Student: How does an antibody grip a site where lysines and arginines sit beside exposed hydrophobic side chains?

Tutor: It has to cover the greasy surface without stranding the charges. Here the target is a DUF4258 domain-containing protein from unclassified Candidatus Omnitrophota. Every structure we discuss, and every gain, loss or tie, is a computational estimate, not a measurement.

Student: The target sequence is: MVLKFEPWGDDPIFEWDEHNQEKIWIHGIRDFEAEECFENKHFVVPHPKAKSQPEKYRDRFIVRGITEGGRKLLVVVQHKAGTTVRVITAWEE

The starting antibody is: VH: EVQLQQSGVELVRAGSSVKMSCKASGYTFTDHDINWVKQRPGQGLEWIGYNTPSKDITTYNEKFKGKTTLTVDKSSNTAYMQLRSLTSEDSAVYFCARAQDEDLPNYLGYWGQGTTLTVSS VL: DIQMTQIPSSLSASLGDRVSISCRASQDLSFLLNWYQQKPDGTIKLLIYFASSLQSGVPSRFSGSGSGTDYSLTISNLEQEDIATYFCQQAFDDLITFGGGTKLEIK

Computed backbone of the complex, before any changes:
């Protein structure tokens, strides 16, 4: 089910460190490109495992969006406290 | 390279149990769920469940919850499926399959070759 | 449980043809739908993930499309090696379900 309201609101704050930046860079994706998916046309669904493995996945979501450069991305995120979002991984479609 | 090597053909009597294996290699075993899928002769694919090796917990299709037990041995990177109280309905090919990426929704990028189970009366 | 209806159940076509296989879900999958190929020897591989993303090593004559409840797998320029049974699978939730399969034969 596509979410009508994103848990992080309209203006998320992104948590980046060397680990998650490098993880998406392995797939050829920059941190700013993952962030652009939240600003452009996109949709958000709960992670498919949220019900069966809530300890790991209840706060995880799939974001499918488009970068400013037109790349279509699938971005796995974790909602932290408040409006903070951590990117777990990202893939170009 | 990711590989899933399944145990060989099983011929067993009705009423007994069987335990088949799926040995994984080429990746960190505890990072990915192992799924099991049933295919009866000439029929489609039916999902049984998956085990999450890092915690050794299982998510079952309710249809199979009383029929199967999914376990893992982390020391040998091997997943197991036990079927109990076998009937002719259990005669099928059973596949193990691993998700493509540890952090994505389950899509089964890597498949074992299948284990054929024949249950005789 | 999410029900997956796959049409047709079998299909006969000629080399070089363009064929399409339909998969309908009982609810909106939000593009979380995959396609698999099972060769006659029983081996299975992933072709398309998340409705339209081509798995590495899969020929570009395979493509996926669709949205909501309706999805398609298209094979352009059909080749002999494409003789197989094709399955869709929803990845929307953990209660994984497959379509009934489409057996593709070459005339």
């Amino acid at each position: 089910m596509v979410l009508k309201f994103e848990p992080w609101g309209d203006d998320p704050i992104f948590e980046w460190d060397e680990h998650n930046q490098e993880k998406i860079w392995i797939h050829g994706i920059r941190d700013f490109e993952a962030e652009e998916c939240f600003e452009n046309k996109h949709f958000v669904v709960p992670h498919p495992k949220a019900k069966s493995q809530p300890e790991k996945y209840r706060d995880r979501f799939i974001v499918r969006g488009i970068t400013e450069g037109g790349r279509k991305l699938l971005v796995v995120v974790q909602h932290k406290a408040g409006t903070t979002v951590r990117v777990i991984t990202a893939w170009e479609e | 390279e990711v590989q899933l090597q399944q145990s060989g053909v099983e011929l067993v009597r009705a009423g007994s149990s069987v335990k088949m294996s799926c040995k994984a290699s080429g990746y960190t075993f505890t990072d990915h769920d192992i799924n099991w899928v049933k295919q009866r002769p000439g029929q489609g694919l039916e999902w049984i469940g998956y085990n999450t090796p890092s915690k050794d917990i299982t998510t079952y299709n309710e249809k199979f919850k009383g029929k199967t037990t999914l376990t893992v041995d982390k020391s040998s990177n091997t997943a197991y499926m036990q079927l109990r109280s076998l009937t002719s309905e259990d005669s099928a090919v059973y596949f193990c399959a691993r998700a493509q990426d540890e952090d994505l929704p389950n899509y089964l990028g890597y498949w074992g070759q299948g284990t054929t189970l024949t249950v005789s009366s | 449980d999410i029900q997956m209806t796959q049409i047709p159940s079998s299909l006969s076509a000629s080399l070089g043809d363009r064929v399409s296989i339909s998969c309908r879900a009982s609810q909106d999958l939000s593009f979380l739908l995959n396609w698999y190929q099972q060769k006659p020897d029983g081996t299975i591989k992933l072709l398309i993930y998340f409705a339209s993303s081509l798995q590495s090593g899969v020929p570009s004559r395979f493509s996926g499309s669709g949205s909501g409840t309706d999805y398609s797998l298209t094979i352009s320029n059909l080749e002999q090696e494409d003789i197989a049974t094709y399955f869709c699978q929803q990845a929307f939730d953990d209660l994984i379900t497959f379509g009934g399969g489409t057996k593709l034969e070459i005339k």

I number each chain sequentially and mark antibody residues VH or VL; unmarked residues are the target's. What does VH Y50L + VH T59S + VL F92M do?

Tutor: It underperforms the start in silico. VH Tyr50 in CDR-H2 hydrogen-bonds to Gln53, which leucine cannot do. VH Ser59 only grazes Ser52, and VL Met92 rests on Met1 as phenylalanine does. The lost bond may matter, but the substitutions cannot be separated.

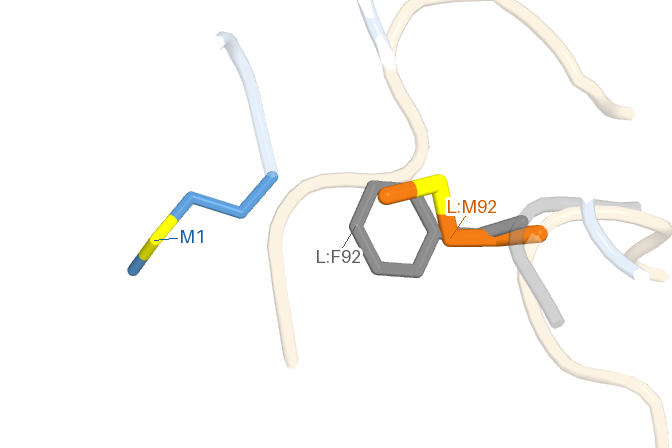
VL F92M beside Met1, with the old side chain gray, the new one orange and the target blue. Here and below, any dashes link polar atoms that lie close in one sampled model; the description keeps to bonds found in a majority of the models.

Student: And VH I57V?

Tutor: It is predicted to be tolerated, with no real change. Neither side chain makes steady contact from this CDR-H2 position, so the start remains the current lead.

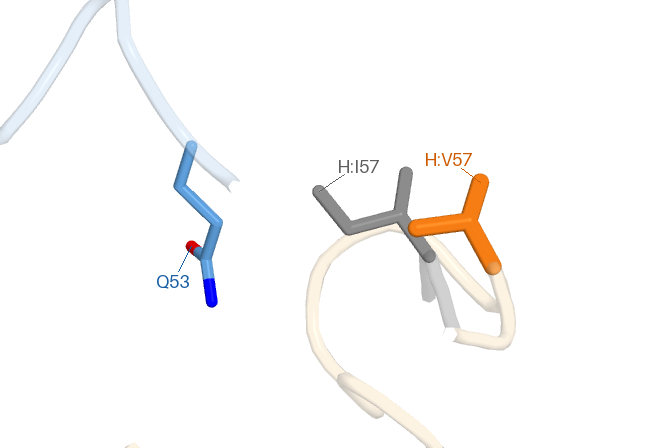
VH I57V near Gln53.

Student: What about VH D101F + VH D103E + VL S30G?

Tutor: This variant outperforms the start by a wide margin in silico and becomes the current lead. In CDR-H3, VH Phe101 replaces a carboxylate against Trp91, plausibly a better match for an indole. The longer VH Glu103 keeps the Lys23 salt bridge, loses the one to Arg60, and adds packing against Val76 and Ile88. VL Gly30 loosens its hold on Val45, which VL Phe31 and VL Leu32 now cover. No single substitution can take the credit.

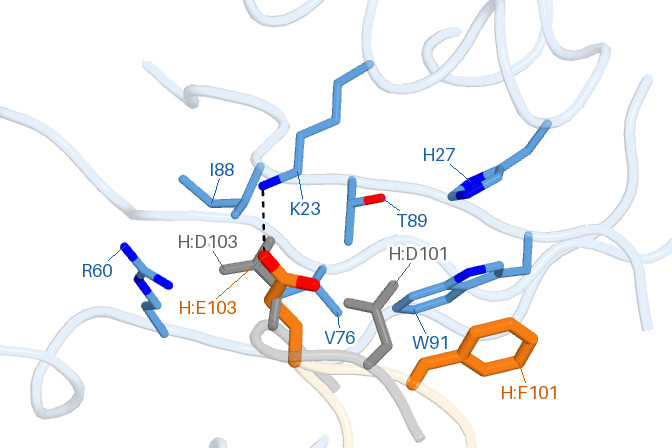
VH D103E + VH D101F among Lys23, His27, Arg60, Val76, Ile88, Thr89 and Trp91.

Student: How does VH T52E fare?

Tutor: It is predicted to be advantageous and is carried forward. Threonine makes no steady contact, whereas glutamate reaches from CDR-H2 to salt-bridge Lys49 and hydrogen-bond to Gln53. That pairing probably outweighs the loss of VH Tyr50's bond to Gln53.

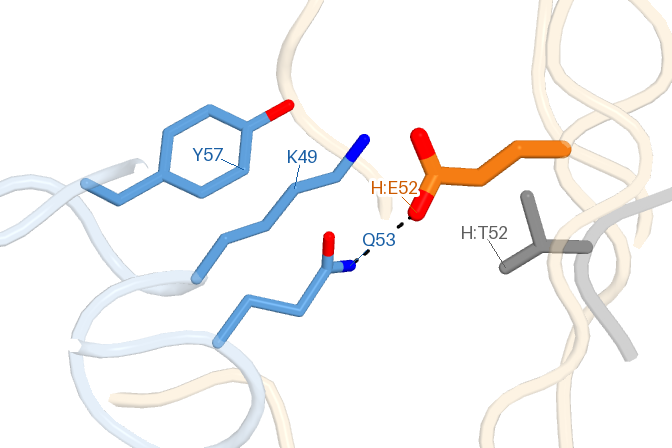
VH T52E with Lys49, Gln53 and Tyr57.

Student: And VH I57V in this new background?

Tutor: Again the predicted effect is neutral, and the current lead stays. Isoleucine brushes Gln53, while valine brushes Gln53 and Lys56.

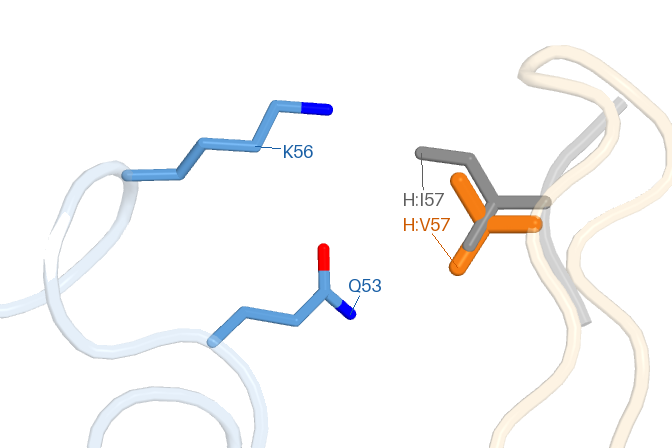
VH I57V near Gln53 and Lys56.

Student: What happens with VH D33G + VL L29M + VL F50R?

Tutor: The combination is predicted to be damaging. Glycine removes CDR-H1's salt bridge to Lys49. In CDR-L2, VL Arg50 gains a salt bridge to Glu93 but gives up phenylalanine's packing against Arg64. VL Met29 merely trades a faint touch on Met1 for one on Val2. The new ion pair apparently fails to offset the losses.

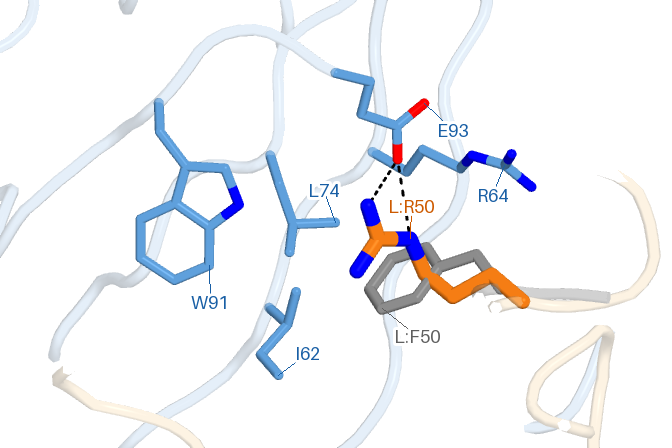
VL F50R among Ile62, Arg64, Leu74, Trp91 and Glu93.

Student: And VH D33L + VH P105V + VL F31Y?

Tutor: It underperforms the current lead severely in silico. Leucine cannot keep VH Asp33's salt bridge to Lys49, and valine loses VH Pro105's packing on that same lysine. VL Tyr31 retains Val2 and Phe43 but lets go of Val45 and Arg64. I suspect the neglect of Lys49, though nothing isolates it.

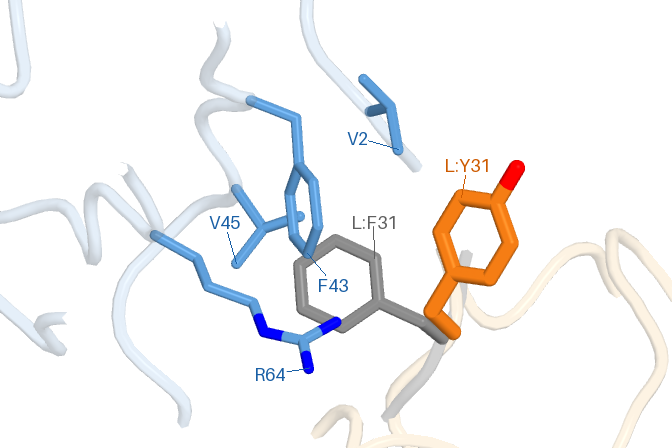
VL F31Y with Val2, Phe43, Val45 and Arg64.

Student: What does VH I57D do?

Tutor: It comes out level in silico and is not kept. Aspartate turns a glancing contact with Gln53 into a salt bridge with Lys56. Perhaps a pair at the rim only repays the cost of shedding water.

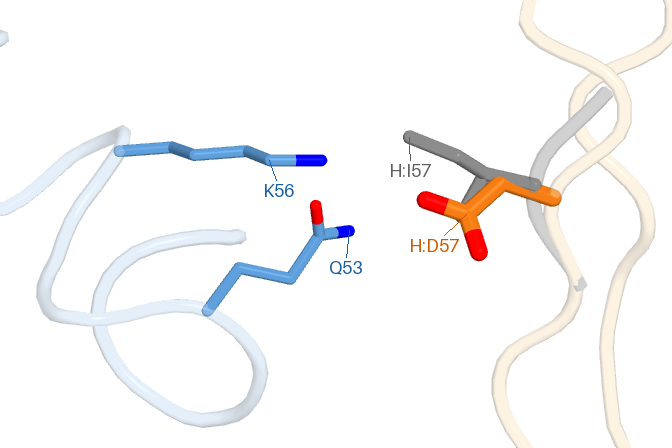
VH I57D with Gln53 and Lys56.

Student: How about VL D94Y?

Tutor: That is predicted to be damaging. In CDR-L3, VL Asp94 lies against Pro48 and Lys49, forms a main-chain hydrogen bond with Pro48, and bonds to Ser52, including its backbone. Tyrosine keeps the main-chain link but only leans on Lys51 and Ser52, so the missing polar contacts are a likely cause.

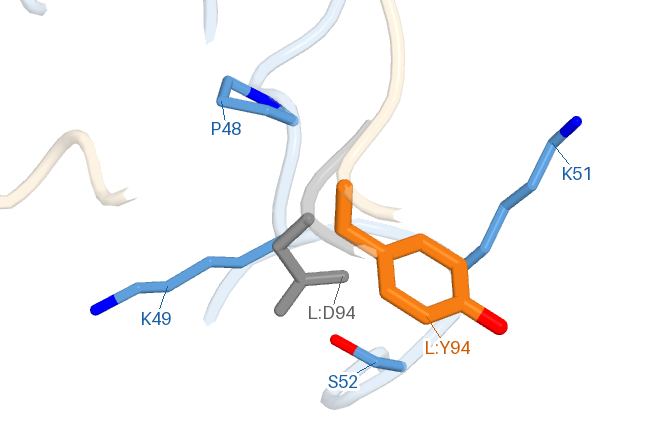
VL D94Y with Pro48, Lys49, Lys51 and Ser52.

Student: And VL D94T?

Tutor: It also underperforms in silico. Threonine retains Lys49 packing and a bond to Ser52, but loses the links to the backbones of Pro48 and Ser52. Both replacements suggest that a compact carboxylate suits this lysine-rich helix.

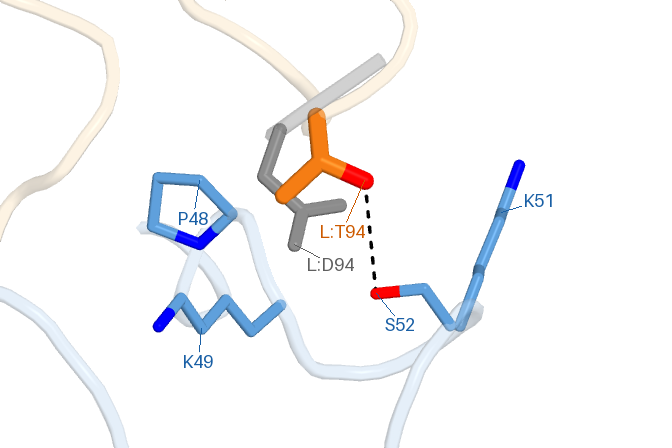
VL D94T with Pro48, Lys49, Lys51 and Ser52.

Student: What about VH F101L?

Tutor: The prediction is a tie, so phenylalanine stays. Leucine also packs against Trp91, suggesting that hydrophobic bulk suffices without an aromatic ring.

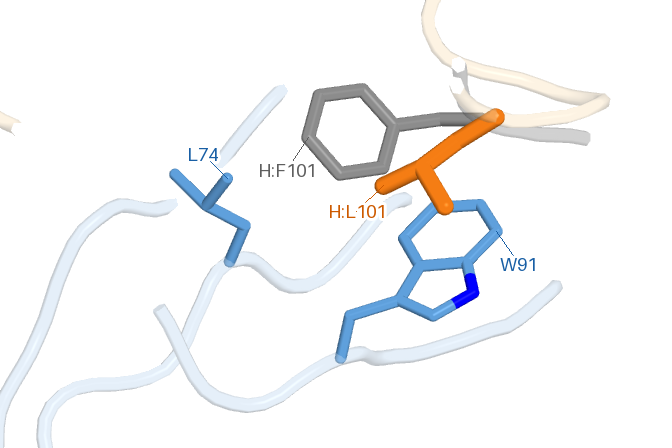
VH F101L with Leu74 and Trp91.

Student: And VL G30Y?

Tutor: It is predicted to be tolerated without gain, and glycine stays. Where glycine skims Met1 and Val2, tyrosine covers Val2 and Val45. Its CDR-L1 neighbour VL Phe31 loses those same valines, so the contacts seem merely to change hands.

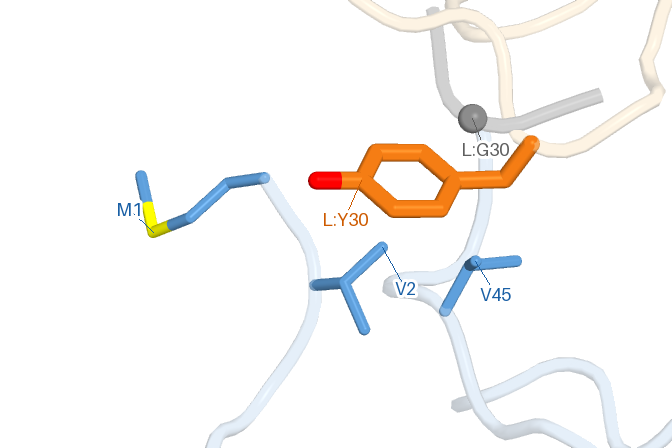
VL G30Y with Met1, Val2 and Val45.

Student: Does VL L29R change anything?

Tutor: Not appreciably in silico, and it is left behind. Arginine, like leucine, hardly reaches Met1, and its charge finds no target partner.

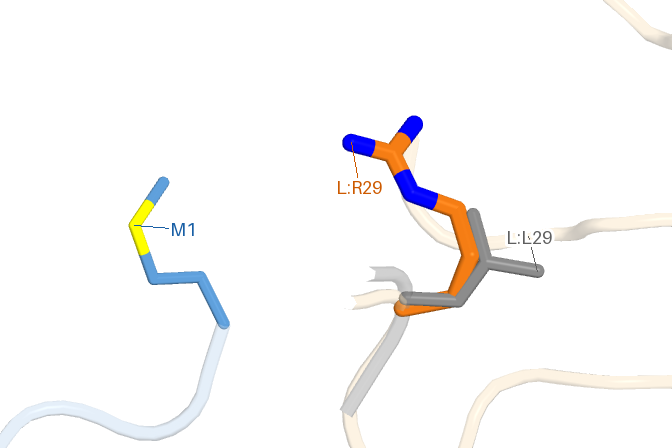
VL L29R near Met1.

Student: What of VH F101W + VL L29I + VL F31Y?

Tutor: Together they are predicted to be neutral, leaving the current lead unchanged. VH Trp101 adds Leu74 to the Trp91 contact, and VL Ile29 still just grazes Met1. VL Tyr31 keeps Val2 but loses Phe43, Val45 and Arg64. Gains and losses may cancel, so tyrosine is not cleared, but it need not sink a variant.

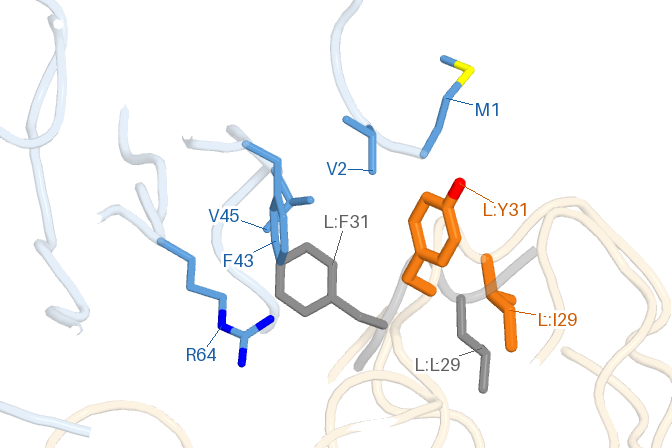
VL F31Y + VL L29I with Met1, Val2, Phe43, Val45 and Arg64.

Student: And VL S52R?

Tutor: It is predicted to be tolerated, brings no benefit and is not adopted. Serine in CDR-L2 only skims Arg64, and arginine makes no steady contact, which may be why the like charges cost little.

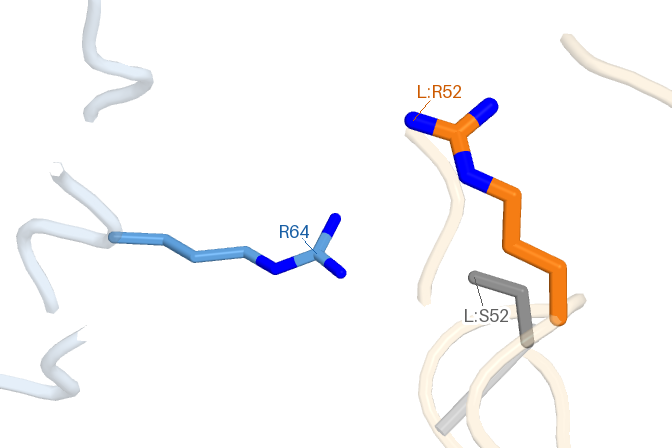
VL S52R near Arg64.

Student: How does VH Y107V fare?

Tutor: It outperforms the current lead in silico and replaces it. Neither side chain steadily touches the target, so direct contacts do not explain this. Elsewhere, VH Phe101 gains Leu74 and VL Phe50 regains a backbone hydrogen bond with Arg64, perhaps because CDR-H3 settles differently.

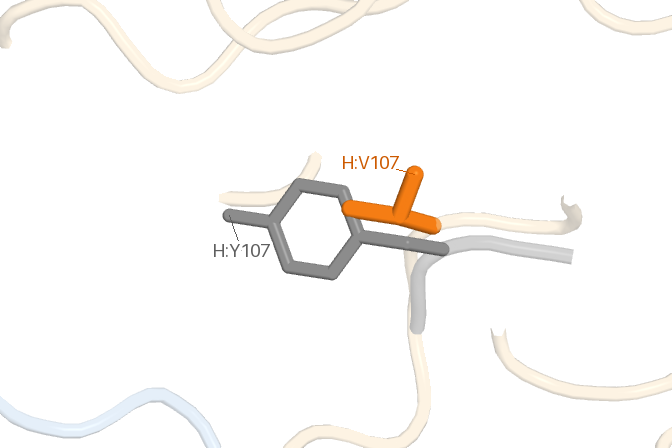
VH Y107V, with no target residue close enough to draw.

Student: Which design is best overall?

Tutor: That one, carrying VH T52E + VH D101F + VH D103E + VH Y107V + VL S30G. It far outperforms the start in silico, and its interface is confidently modelled.

Its sequence is: VH: EVQLQQSGVELVRAGSSVKMSCKASGYTFTDHDINWVKQRPGQGLEWIGYNEPSKDITTYNEKFKGKTTLTVDKSSNTAYMQLRSLTSEDSAVYFCARAQFEELPNVLGYWGQGTTLTVSS VL: DIQMTQIPSSLSASLGDRVSISCRASQDLGFLLNWYQQKPDGTIKLLIYFASSLQSGVPSRFSGSGSGTDYSLTISNLEQEDIATYFCQQAFDDLITFGGGTKLEIK

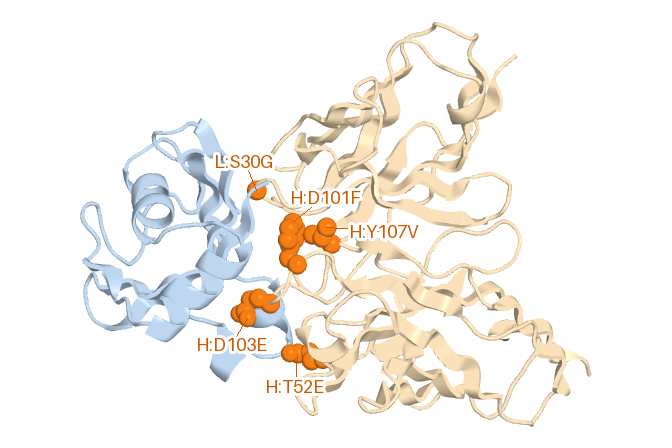
The final complex, with the target pale blue, the antibody pale orange and side chains that differ from the start as orange spheres.

Student: So what does this target want from a binder?

Tutor: The predictions favor acids around the lysine-rich helix: VH Asp33 and VH Glu52 paired with Lys49, and VL Asp94 bonded to Pro48 and Ser52. On the strands they favor hydrophobic cover, with phenylalanine or leucine at VH 101 against Trp91, VH Leu104 on Ile62, VL Phe31 on Phe43 and Val45, and VL Phe50 on Leu74. VH Glu103 serves both chemistries, packing on Val76 and, in the final model, pairing with Arg60 again. Behind the interface, valine is favored over tyrosine at VH 107.

They argue against replacing VL Asp94 or stripping Lys49 of its partners, although the latter rests on combined substitutions. Added charge at VH 57, VL 29 or VL 52 brings no predicted gain, even when it forms a salt bridge.